Interviewer: The target is flavin reductase from Micromonospora, with this sequence: MSVPDHGIRLRRSPYRRVSREHVAARPSWRCRVCGAPWPCSPARLALLTEYRGHRTNLLMYLAALMLEAAGQLPPTAAPTLATRFLTWARRPSSPDWHP

The starting antibody Fv, numbered sequentially along each chain, is: VH: EVQLVESGGGLVQPGGSLRLSCAASGFTISRGFYNWVRQAPGKGLEWVGEILAFLDYDTTHYAESVKGRFTISRDDSKNSLYLQMNSLKTEDTAVYYCARRNVSLRSSGLFHSYMDPWGQGTTVTVSS VL: DIVMTQTPLSLSVTPGQPASISCKSSQSLLFRGRFSLLNWVLQKPGQSPQRLIYEASNRDSGVPDRFSGSGSGTDFTLKISRVEAEDVGVYYCMQGFAGTTFGQGTKLEIK

Designer: Every structure and every change in binding here is a computed prediction, with no measurement to confirm it.

Interviewer: Take light F31->Y/G33->V. In CDR-L1, F31 rests against target Y51 and Y61, while G33 has no consistent partner. Is predicted binding up, down or flat?

Designer: Down, so the starting design remains the baseline. The variant has no reliable modelled pose. The added hydroxyl may fit poorly beside the target's tyrosines, or the loop may need glycine's flexibility, but the two substitutions cannot be judged separately.

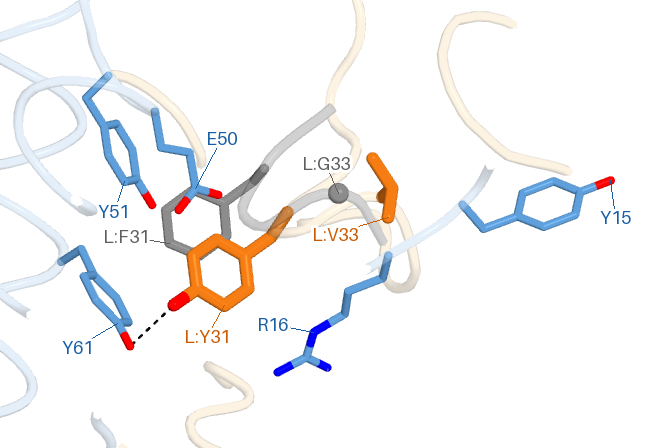
Light F31->Y/G33->V near target Y51 and Y61, with old side chains gray, new ones orange and target residues blue. Dashes in these pictures mark polar contacts in a single prediction; the text follows the consensus of the predictions, so the two can differ.

Interviewer: Light R34, in the same loop, makes no lasting contact with the target. Is R34->L predicted to outperform the baseline?

Designer: No, performance is on par, and arginine stays. Leucine does not engage the target either, which probably explains why removing the charge matters so little.

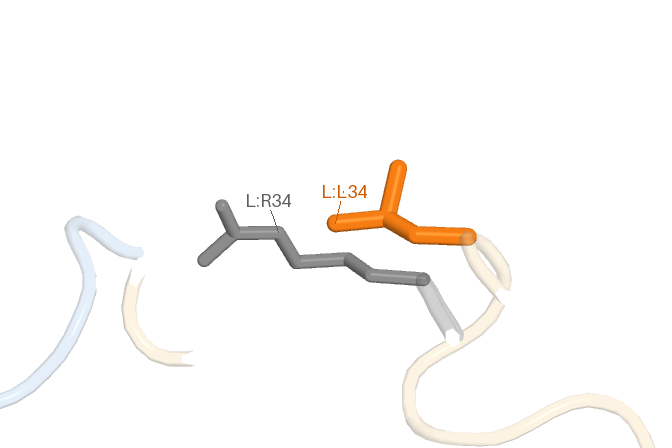
Light R34->L, with the old binder overlaid on the new pose and no target residue near enough to draw.

Interviewer: Light F97 in CDR-L3 lies against target H54 and has a backbone hydrogen bond with target N57. Say we introduce F97->Y. Gain, loss or no real change in predicted binding?

Designer: No real change. Tyrosine preserves both interactions and also leans on N57. The pose shifts: heavy V103 moves from target M60 to A64, heavy Y57 reaches target R90, and light R32 hydrogen-bonds to target Y61. Either aromatic ring seems adequate, and F97 stays.

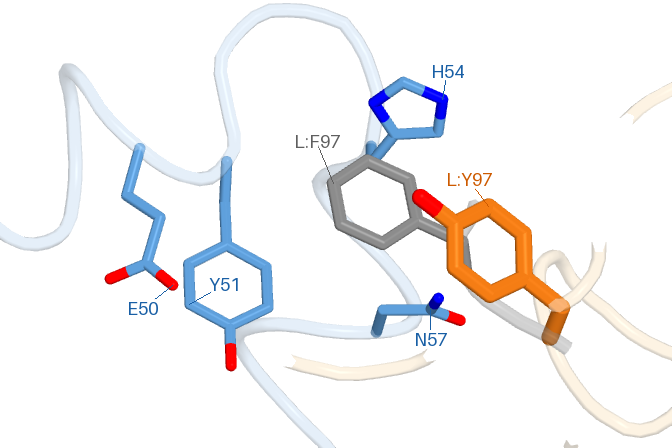
Light F97->Y beside target H54 and N57.

Interviewer: Light G99, also in CDR-L3, only grazes target T56. Does G99->L improve predicted binding?

Designer: Yes, and it becomes the baseline. Leucine settles against T56, plausibly covering the threonine's methyl group in a way glycine cannot. The binder also repositions, gaining a hydrogen bond from light R32 to target Y61, while heavy R31 loosens from target L67 and heavy F33 and V103 leave target M60.

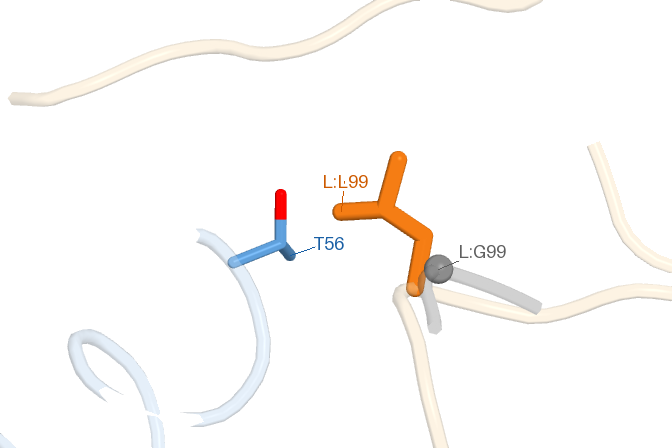
Light G99->L at target T56, with the old binder overlaid on the new pose.

Interviewer: Light R32 in CDR-L1 forms a salt bridge with target E50, touches target Y51 and Y61, and hydrogen-bonds to Y61. Does R32->W send predicted binding up, down or leave it flat?

Designer: Down, so arginine is retained. No dependable pose emerges to show new contacts. Tryptophan cannot pair with a glutamate's charge, and its rigid bulk may be hard to accommodate among the tyrosines.

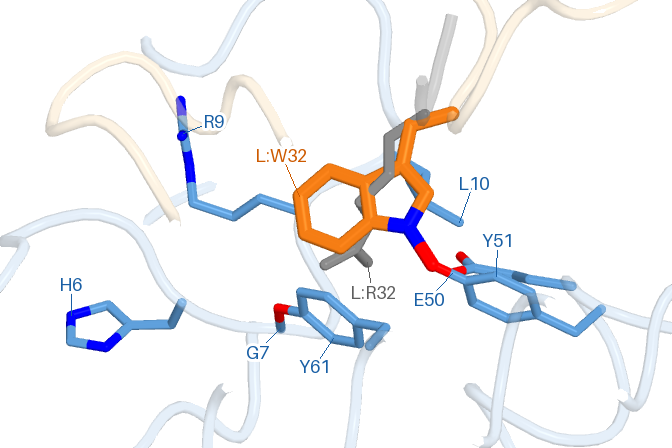
Light R32->W near target E50, Y51 and Y61.

Interviewer: Heavy Y57 in CDR-H2 sits on target A82 and L86. Is it correct to expect Y57->F to outperform the baseline?

Designer: No, the two are predicted to be level, and tyrosine stays. Phenylalanine covers the same residues and reaches target R90, while heavy R101 loses its contact with target M60. The ring appears to do most of the work on this nonpolar helical patch.

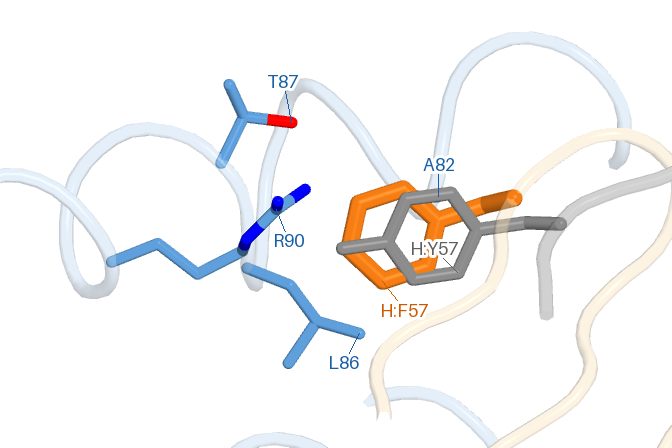
Heavy Y57->F beside target A82, L86 and R90.

Interviewer: Suppose we make heavy R31->L/F54->V. R31 in CDR-H1 skims target L67, A70, G71 and A78, while F54 in CDR-H2 nestles among target M66, L67, A70 and L81. Gain, loss or no real change?

Designer: A predicted loss, so neither is kept. In a shifted pose, leucine meets target L67 and valine meets target A63, M66 and L86. Heavy F33 trades target A63 for T56 and M60, and heavy L52 gains target L59, but heavy L55 and Y57 lose target A78 and A82, respectively. Valine may be too small to replace the ring, though the substitution at 31 could also contribute.

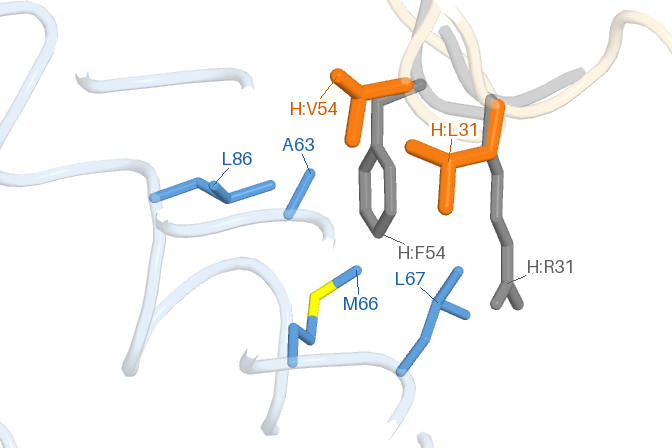
Heavy R31->L/F54->V near target A63, M66, L67 and L86, with the old binder overlaid on the new pose.

Interviewer: Light L99 rests on target T56. Is L99->V a predicted improvement?

Designer: No, it is neither better nor worse, and leucine remains. Valine still reaches T56, and heavy F33 regains target M60. A shorter nonpolar side chain apparently serves about equally well.

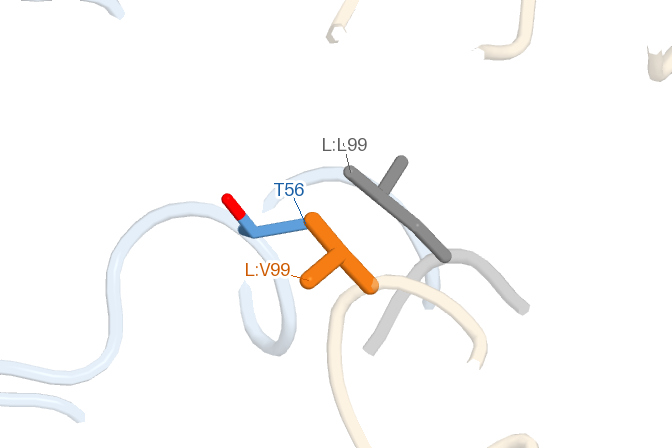
Light L99->V at target T56.

Interviewer: Heavy V103 in CDR-H3 contacts target A64. With V103->T, is modelled binding up, down or flat?

Designer: Flat, leaving the baseline unchanged. Threonine holds the A64 contact, probably because its branched shape resembles valine's. As the pose adjusts, heavy F33 gains target M60, heavy L105 leaves target Y61, and light F97 loses its backbone hydrogen bond with target N57.

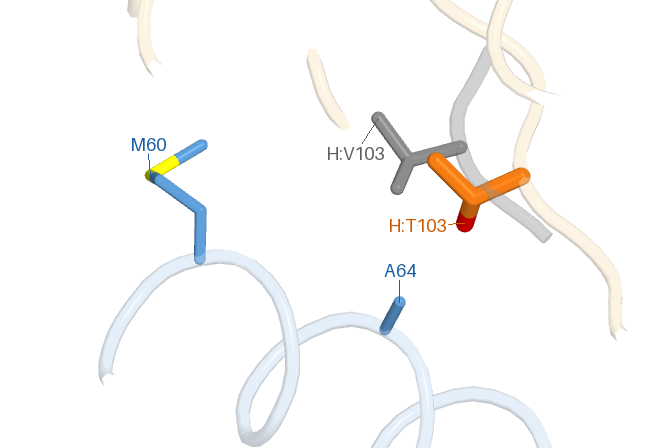
Heavy V103->T near target M60 and A64.

Interviewer: Heavy R101, also in CDR-H3, lies along target M60. Does R101->W outperform the baseline in the predictions?

Designer: No, it underperforms and is set aside. Tryptophan only brushes M60. Heavy F33 picks up that methionine, but light R32 loses its hydrogen bond to target Y61, and light F97 its packing against target N57. Arginine's flexible chain may follow this surface more closely than a broad, rigid ring can.

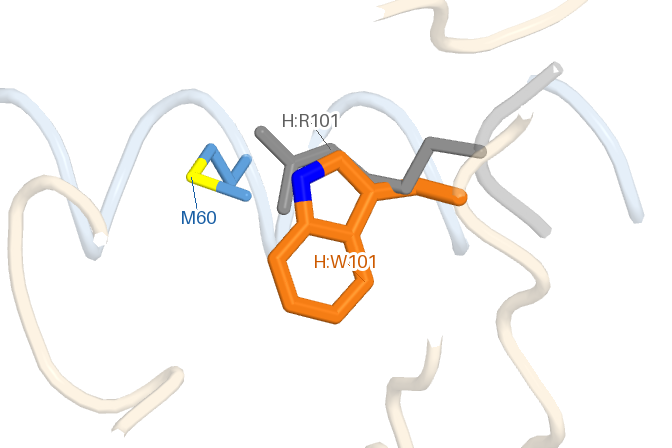
Heavy R101->W at target M60.

Interviewer: Say we combine heavy F54->T/L105->N. F54 contacts target M66, L67, A70 and L81, and L105 in CDR-H3 contacts target Y61 and L65. Should we expect a gain, a loss or no real change?

Designer: A predicted loss, and the baseline stands. This variant cannot be placed on the target with confidence. Both substitutions put polar groups where hydrophobic side chains cover the target, which likely weakens packing, but their individual costs are unknown.

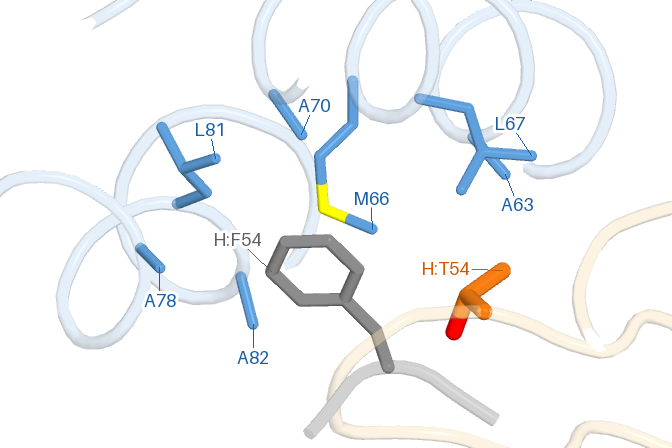
Heavy F54->T among target M66, L67, A70 and L81.

Interviewer: Heavy L105 still lies against target Y61 and L65. Does L105->P improve modelled binding?

Designer: No, it comes out about even, so leucine stays. The pose moves, and proline touches target A64, L65 and E68 along the same helix. Its nonpolar ring seems to offer comparable packing, suggesting some freedom of shape here.

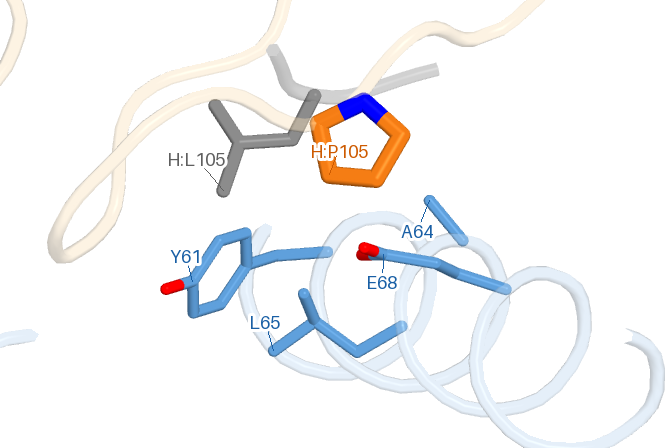
Heavy L105->P beside target Y61, A64, L65 and E68.

Interviewer: Consider light L99->F, where leucine contacts target T56. Up, down or flat?

Designer: Predicted binding goes up, and F99 enters the baseline. Phenylalanine keeps T56 and extends to target W97. Heavy L105 and F111 also gain target A64, and light F97 gains target H54. Since valine and leucine perform alike, the ring's greater reach and surface may explain the advantage.

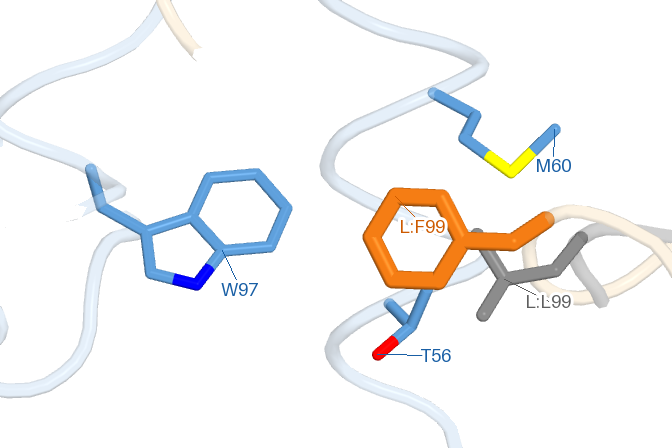
Light L99->F near target T56, M60 and W97.

Interviewer: In this baseline, light R32 has salt bridges with target E21 and E50 and a hydrogen bond to target Y61. Is R32->K expected to outperform it?

Designer: No, it is predicted to underperform, so arginine stays. Lysine keeps the E50 bridge and rests against Y61, but lacks the E21 bridge and the hydrogen bond. Heavy L105 also loses target A64. Positive charge alone seems insufficient, perhaps because arginine's flat guanidinium group can engage several partners at once.

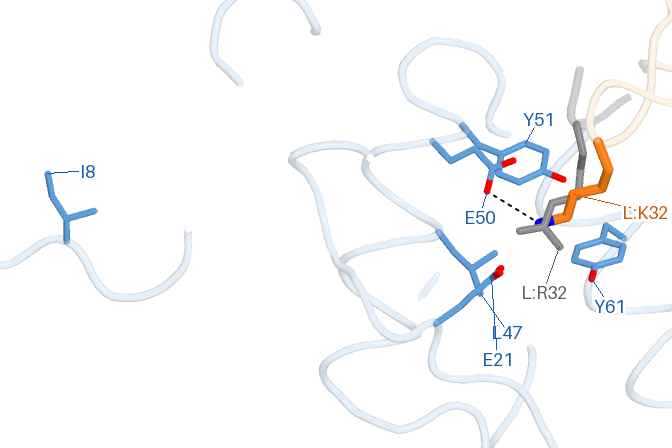
Light R32->K near target E21, E50 and Y61.

Interviewer: Heavy L55 in CDR-H2 touches target A78. If we introduce L55->E, is there a gain, a loss or no real change?

Designer: A predicted gain, and it is carried forward. Glutamate still touches A78, while heavy R31 regains target L67 and heavy L105 loses target A64. No new salt bridge appears, and the contacts do not clearly explain the result.

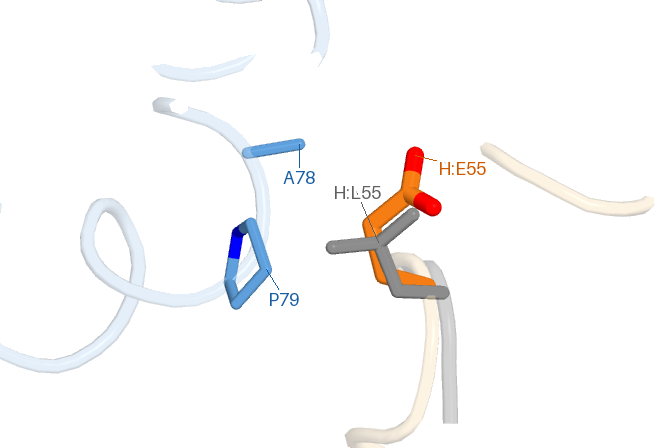
Heavy L55->E beside target A78 and P79.

Interviewer: Take heavy L110->G/light L37->Y. Heavy L110 in CDR-H3 has no stable target contact, and light L37 in CDR-L1 scarcely reaches target N57. Does the pair improve predicted binding?

Designer: Yes, and both join the baseline. Tyrosine fits against N57, while glycine lightly touches target Y51 and Y61. Heavy Y57 gains a hydrogen bond to target R90 and heavy L105 regains target A64, although target Y61 loses its packing with light F31 and its hydrogen bond with light R32. Tyrosine may fill a gap while glycine lets its loop relax, but neither can be credited alone.

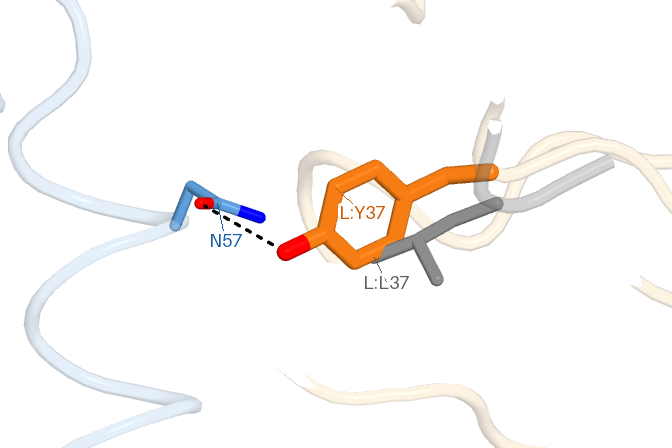
Light L37->Y at target N57.

Interviewer: Which variant ranks best overall?

Designer: The one carrying heavy L55->E/L110->G and light L37->Y/G99->F. It is predicted to bind far better than the start, with a confidently modelled interface. Its sequence is: VH: EVQLVESGGGLVQPGGSLRLSCAASGFTISRGFYNWVRQAPGKGLEWVGEILAFEDYDTTHYAESVKGRFTISRDDSKNSLYLQMNSLKTEDTAVYYCARRNVSLRSSGGFHSYMDPWGQGTTVTVSS VL: DIVMTQTPLSLSVTPGQPASISCKSSQSLLFRGRFSYLNWVLQKPGQSPQRLIYEASNRDSGVPDRFSGSGSGTDFTLKISRVEAEDVGVYYCMQGFAFTTFGQGTKLEIK

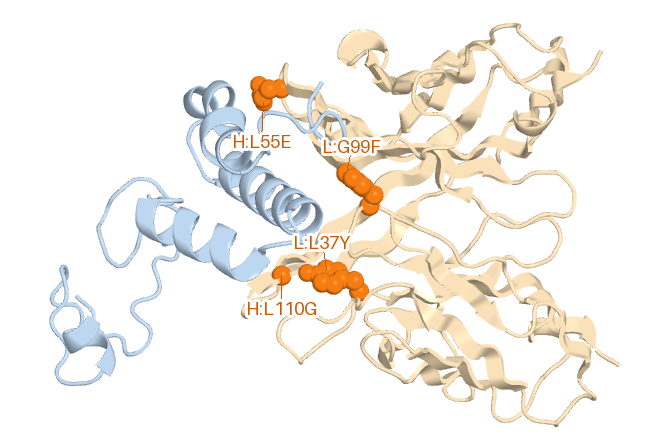
The whole final complex, with the target pale blue, the binder pale orange and side chains that differ from the start as orange spheres.

Interviewer: What does this target want from a binder?

Designer: The predictions favor broad, mostly nonpolar coverage of its helices. Heavy F54 sits among target M66, L67, A70 and L81, and heavy Y57 covers target A82, L86 and R90. Heavy R101, V103, L105 and F111 line the stretch from target M60 to E68. Phenylalanine at heavy 57, threonine at 103 and proline at 105 are each tolerated without a gain.

On the light chain, they favor arginine at 32 facing target E50, an aromatic ring at 97 beside target H54 and N57, and a nonpolar side chain at 99 over target T56, with phenylalanine the best of those tried. They also favor heavy E55, for unclear reasons, and heavy G110 together with light Y37.

They argue against lysine or tryptophan at light 32 and tryptophan at heavy 101. With less certainty, because those substitutions come in pairs, they also discourage shrinking heavy F54, making heavy L105 polar, or altering light F31 and G33 together.